Designing a nanobody against a Solirubrobacterales anti-sigma factor antagonist

The target was an anti-sigma factor antagonist from Solirubrobacterales, or possibly one domain of it: MSSLARIVVEQHGAFPVVAIEGEVDASNATEISRSIDAALSNHSIALVVDLTETGYLDSAGINLLFALGARLRDRQQRLLLVVDPASPVARIVAISGLAVAERTEETRAAALEQAHAGL

The starting nanobody (VHH) was: QVQLQESGGGLVQAGGSLRLSCAASAALSSFELVGWYRQAPGKERAAAAAAIKGGATFAADSVKGRFTISRDNAKNTVYLQMNSLKPEDTAVYYCAAARDLASDNKYWGQGTQVTVSS

The site combined the target's helix residues Ser59, Ile62, Asn63, Phe66, Val89, Arg91, Ile92, Ile95, Ser96 and Val100 with its loop residues Gly55 to Asp58, Pro88 and Gly97. Numbering is sequential along each chain and follows no antibody scheme. Every structure and every effect on binding described here was computed, and none was measured. Each step mutated the incumbent, the best design so far, beginning with a nanobody that could not be placed reliably on the target.

1. With aspartate 100 changed to asparagine and serine 103 to threonine, both in the binder's CDR3 loop, predicted binding was diminished. Neither design had a dependable pose, so contacts could not explain the difference.

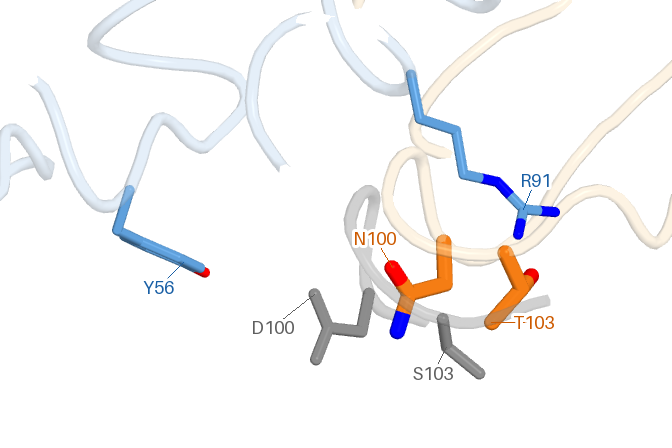
Aspartate 100 to asparagine and serine 103 to threonine, with old side chains gray, new ones orange, and target Tyr56 and Arg91 blue. Here and below, any dashes link polar atoms that lie close in one sampled model; a bond that most other predictions lack is treated as absent in the text.

2. The variant taking lysine 106 to tyrosine, in CDR3, gained predicted strength over the incumbent and replaced it. The binder now had a defined pose, with Tyr106 grazing target Arg91 and Ile95. Such light contact hardly explained the gain, though removing a positive charge near Arg91 may have helped.

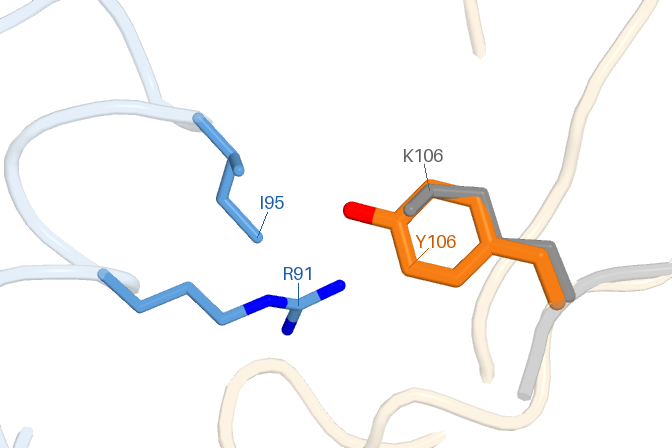
Lysine 106 to tyrosine, with target Arg91 and Ile95.

3. Mutating glutamate 32 to asparagine in CDR1 and serine 103 to glutamine in CDR3 yielded a much looser predicted binder. Glu32 had hydrogen-bonded to the side chain and backbone of target Ser59, despite lying near the like charge of target Asp58, and the backbone of Ser103 had bonded to target Arg91. The variant had no reliable pose. The shorter asparagine may have failed to reach Ser59, but neither mutation was tested alone.

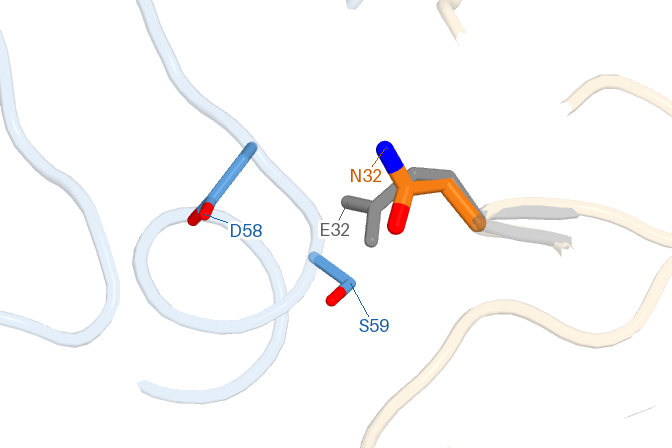
Glutamate 32 to asparagine, overlaid on the earlier pose, with target Asp58 and Ser59.

4. With glycine 54 changed to glutamine in CDR2 and aspartate 104 to leucine in CDR3, modelled binding was greatly diminished. Gly54 had brushed target Asn63, and Asp104 had formed a salt bridge with target Arg91. Leucine cannot form that bridge, but the pose became uncertain and either mutation could have been responsible.

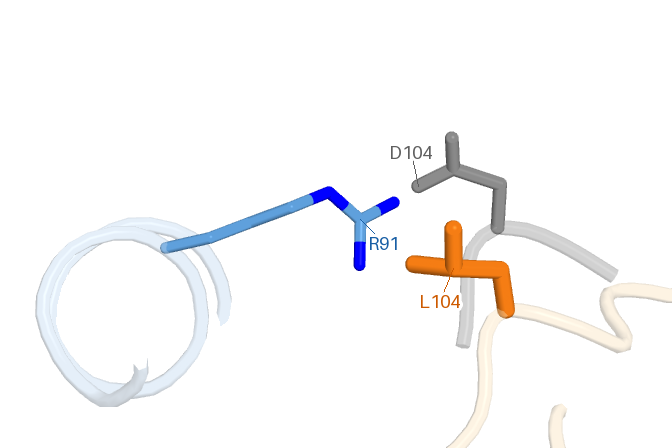
Aspartate 104 to leucine, overlaid on the earlier pose, with target Arg91.

5. The variant taking glycine 55 to aspartate in CDR2 and tyrosine 106 to phenylalanine in CDR3 lost much predicted strength. Binder Gly55 had lightly touched target Asn63, as Tyr106 had target Arg91 and Ile95, and the new design could not be placed with confidence. The loss of glycine's flexibility or tyrosine's hydroxyl might have mattered, as might the added charge.

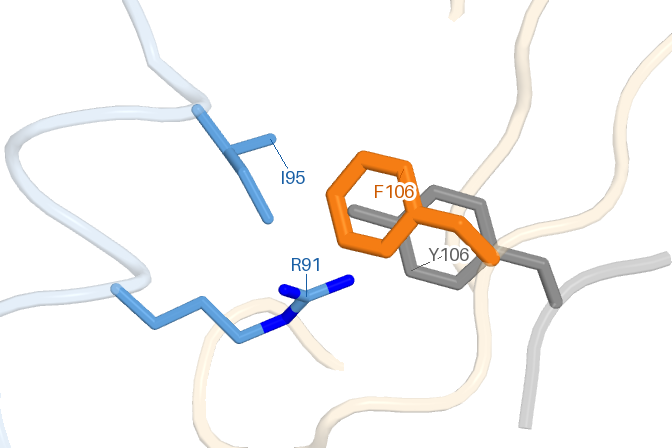
Tyrosine 106 to phenylalanine, with target Arg91 and Ile95.

6. Mutating alanine 98 to leucine and alanine 102 to glutamine, both in CDR3, yielded a tighter predicted binder, and both were carried forward. Ala98 had made no consistent contact, whereas Leu98 just reached target Arg91 and Ile95. Gln102 kept alanine's packing against target Tyr56 and added packing against target Ile92 and a hydrogen bond to the backbone of target Gly55. Together the longer side chains apparently outweighed a lost hydrogen bond between binder Asp100 and target Tyr56.

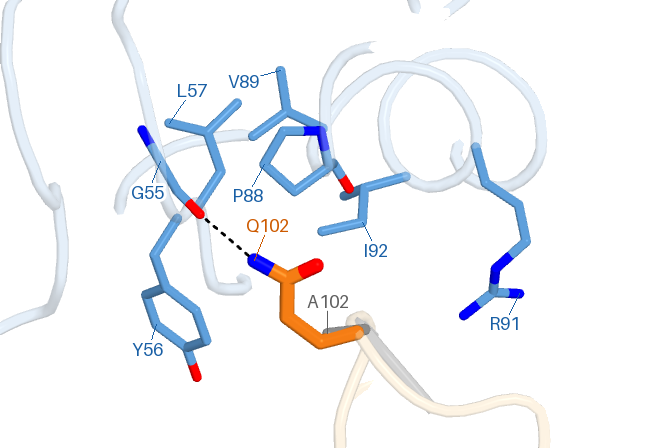
Alanine 102 to glutamine, with target residues including Gly55, Tyr56 and Ile92.

7. With glutamine 102 changed to tryptophan and aspartate 104 to serine, predicted binding was greatly enhanced, and this variant became the incumbent. Trp102 lay against target Tyr56, Pro88, Val89 and Ile92, and hydrogen-bonded to the target backbone at Leu57 in place of Gly55. Ser104 only grazed target Arg91, so the salt bridge was gone, as was the packing of binder Leu33 against target Ile95. The broad indole ring plausibly suited this hydrophobic patch, although its contribution was not separated from the serine's.

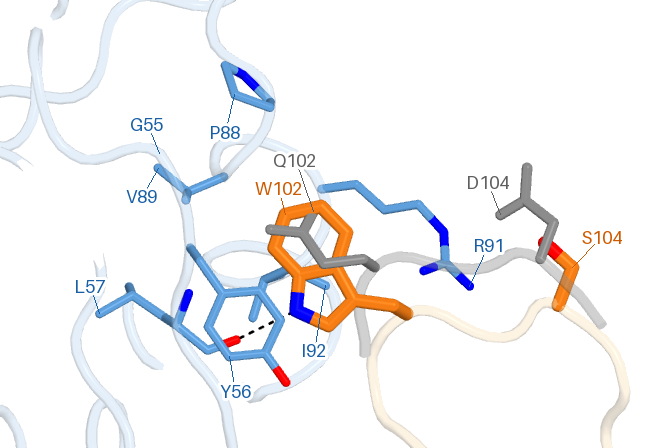
Glutamine 102 to tryptophan and aspartate 104 to serine, with target residues including Tyr56, Leu57, Pro88, Val89, Arg91 and Ile92.

8. The variant taking phenylalanine 58 to leucine in CDR2 and serine 104 to glutamate in CDR3 lost a great deal of computed strength. Binder Leu58 still rested against target Ser96 and Gly97, and Glu104 only skimmed target Arg91, forming no salt bridge. The contacts left the loss unexplained, though a flat ring may fit that surface better than a branched chain.

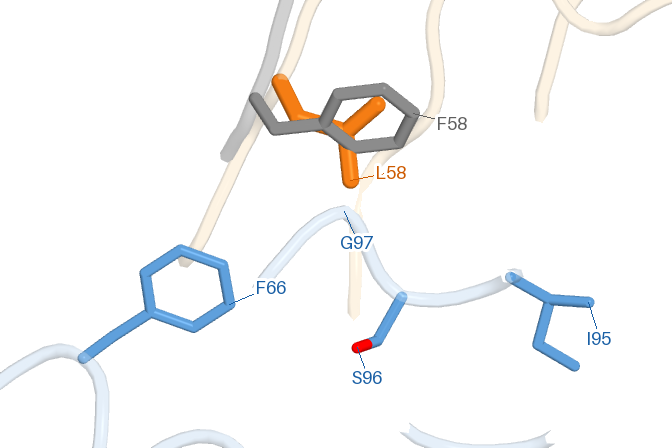
Phenylalanine 58 to leucine, with target Phe66, Ile95, Ser96 and Gly97.

9. Mutating leucine 98 to asparagine and tyrosine 106 to alanine yielded a far looser predicted binder, with no trustworthy pose. Both original CDR3 residues had lightly touched target Ile95, and Tyr106 had also reached target Arg91. Their bulk may have sheltered the edge of the interface or supported the loop's shape.

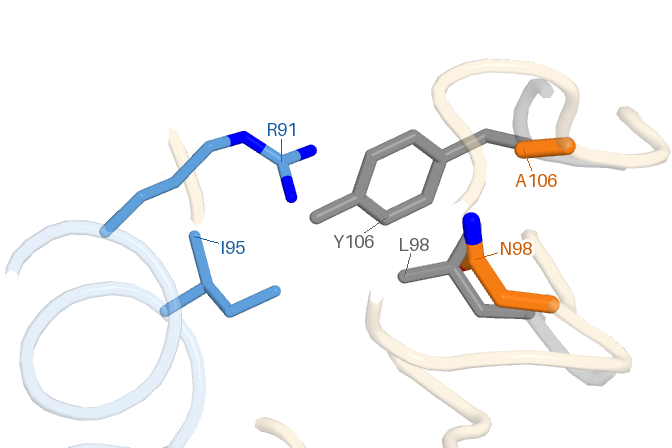
Leucine 98 to asparagine and tyrosine 106 to alanine, with target Arg91 and Ile95.

10. With leucine 101 changed to asparagine in CDR3, predicted binding was sharply diminished. Leu101 had packed against target Asp58 and Ile92 while its backbone hydrogen-bonded to target Arg91. This mutation alone left the pose unresolved. Because asparagine is similar in size but polar, the position probably depended on hydrophobic packing.

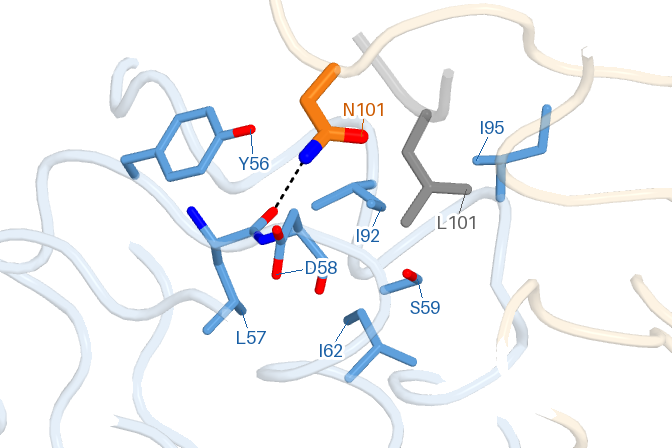
Leucine 101 to asparagine, with target residues including Asp58, Ile62, Ile92 and Ile95.

11. The variant taking lysine 53 to proline, in CDR2, lost much modelled strength against the incumbent. Pro53 kept the backbone hydrogen bond to target Asn63, but binder Ala56 lost its own bond to that residue. Proline's constrained backbone may have distorted the loop, and renewed packing of binder Leu33 against target Ile95 did not compensate.

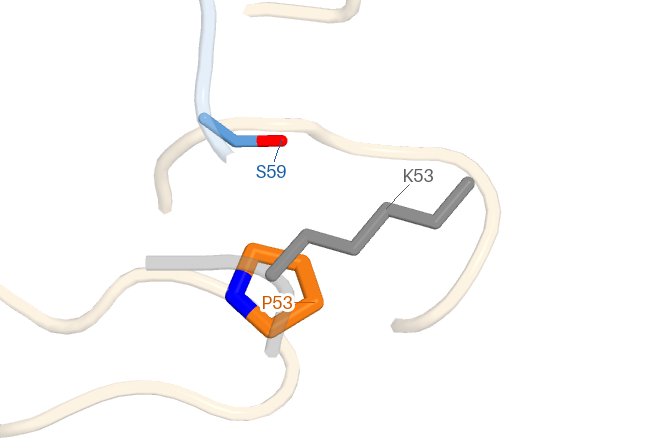
Lysine 53 to proline, with target Ser59.

12. Mutating leucine 98 to isoleucine and serine 103 to aspartate yielded a looser predicted binder. Ile98 grazed target Ile95 as leucine had, but Asp103 made no lasting contact, giving up serine's backbone hydrogen bond to target Arg91. Binder Leu101 also lost its bond to Arg91 and its packing against target Asp58. Although binder Ser104 gained a hydrogen bond to Arg91 and binder Leu33 met Ile95 again, the pattern suggested an unfavorable shift in CDR3.

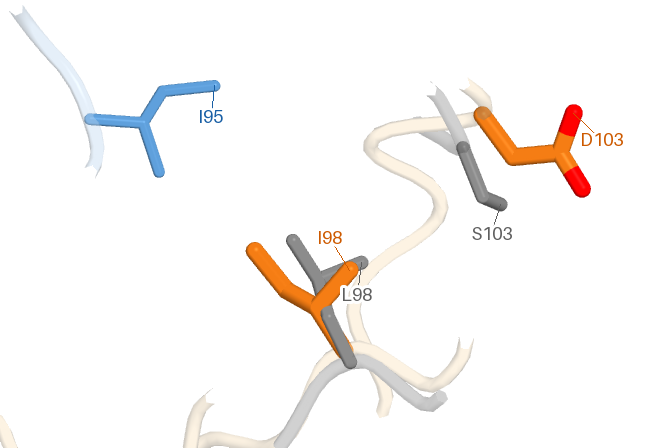
Leucine 98 to isoleucine and serine 103 to aspartate, with target Ile95.

13. With glycine 55 changed to leucine and phenylalanine 58 to threonine, both in CDR2, computed binding was greatly diminished. Leu55 pressed against target Asn63, which glycine had only brushed, and binder Leu33 regained target Ile95. However, Thr58 merely skimmed target Phe66, Gly97 and Ala101, where phenylalanine had packed against target Ser96 and Gly97. As in step 8, losing the ring was a plausible cause, but a second mutation clouded the comparison.

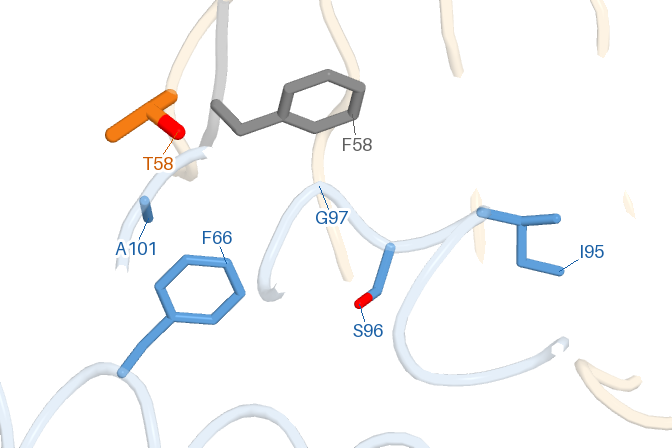
Phenylalanine 58 to threonine, with target Phe66, Ile95, Ser96, Gly97 and Ala101.

14. The variant taking only glycine 54 to glutamine lost much predicted strength. Both residues made marginal contact with target Asn63, so contacts offered no explanation. CDR2 may need a backbone conformation here that glycine adopts most easily. This mutation could therefore also have accounted for the loss in step 4.

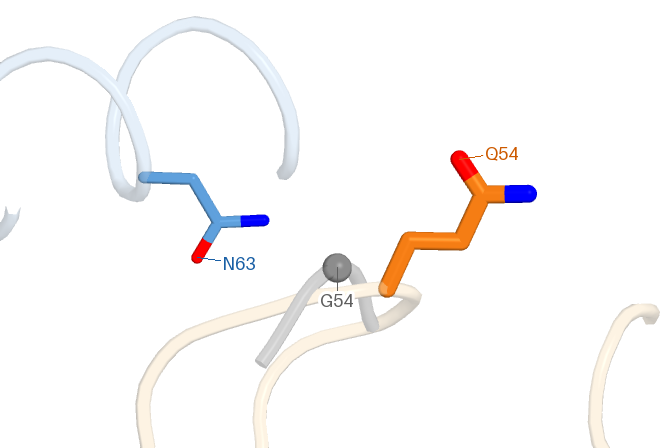
Glycine 54 to glutamine, with target Asn63.

15. Mutating isoleucine 52 to threonine in CDR2 and leucine 98 to glutamate in CDR3 yielded a much looser predicted binder, whose placement was uncertain. Ile52 had nestled against target Ser59, Ile62 and Ser96, and Leu98 had just touched target Ile95. Both mutations put polar groups where hydrophobic ones had faced target isoleucines, which was probably unfavorable.

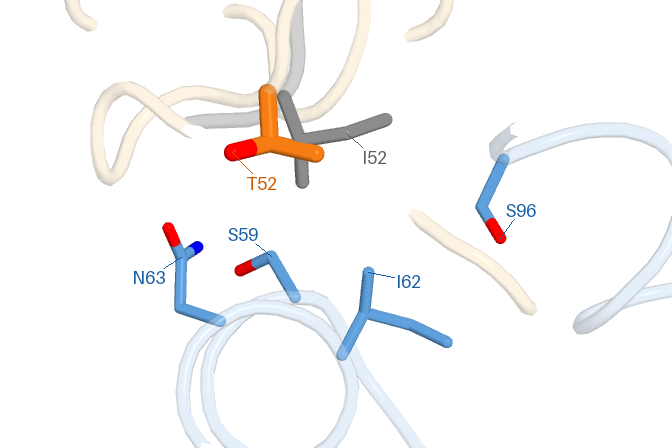
Isoleucine 52 to threonine, overlaid on the earlier pose, with target Ser59, Ile62, Asn63 and Ser96.

16. With lysine 53 changed to arginine and glycine 54 to arginine, predicted binding was greatly diminished. The backbone of Lys53 had hydrogen-bonded to target Asn63, with Gly54 in light contact alongside, but the variant had no dependable pose. Since position 53 kept its charge, and given step 14, losing the glycine seemed the likelier cause.

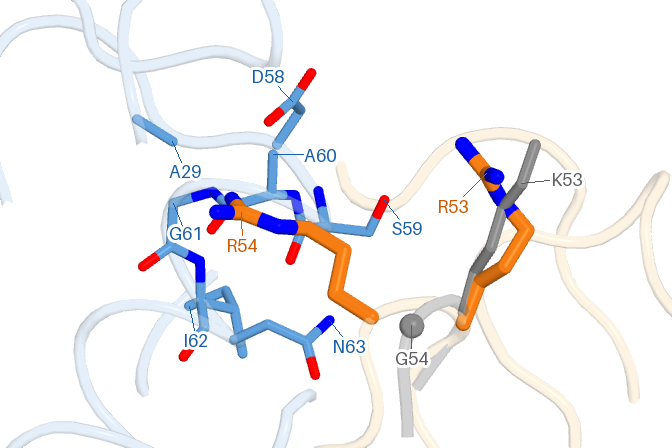
Lysine 53 to arginine and glycine 54 to arginine, overlaid on the earlier pose, with target residues including Asp58, Ser59 and Asn63.

The best design overall came from step 7. It carried alanine 98 to leucine, alanine 102 to tryptophan, aspartate 104 to serine and lysine 106 to tyrosine. Its interface was confidently modelled, and it was predicted to bind far better than the starting nanobody.

Its sequence was: QVQLQESGGGLVQAGGSLRLSCAASAALSSFELVGWYRQAPGKERAAAAAAIKGGATFAADSVKGRFTISRDNAKNTVYLQMNSLKPEDTAVYYCAALRDLWSSNYYWGQGTQVTVSS

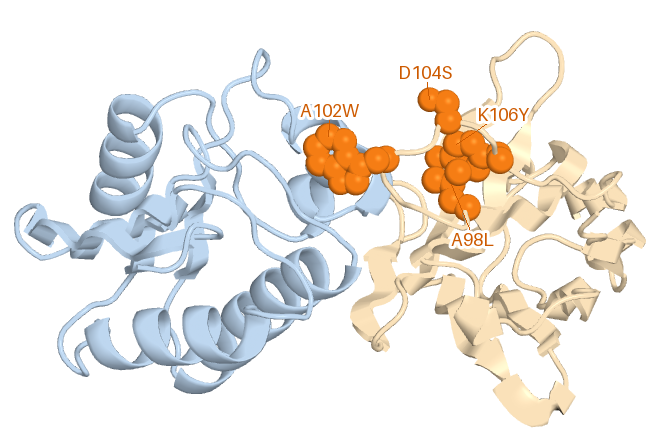
The final complex, with the target pale blue, the binder pale orange and the side chains that differ from the start as orange spheres.

In CDR3, the predictions favored a large aromatic residue at binder position 102, covering target Tyr56, Pro88, Val89 and Ile92, and a hydrophobic leucine at position 101. Target Arg91 was held by the backbones of binder Leu101 and Ser103, and the best design did without a salt bridge to it. At the margin, tyrosine was preferred to lysine at binder position 106, while Leu98 and Ser104 entered only as members of successful pairs.

Elsewhere, the favored design kept a hydrophobic Ile52 against target Ile62, an aromatic Phe58 over target Ser96 and Gly97, and Glu32 hydrogen-bonded to target Ser59, although these were tested only in paired mutations. The backbones of binder Lys53 and Ala56 engaged target Asn63, and Ala56 also packed against target Phe66. The predictions argued most directly against proline at binder position 53, a long side chain in place of Gly54 and a polar replacement for Leu101. With less certainty, they also disfavored replacing binder Gly55 or Ser103, or removing the ring of Phe58.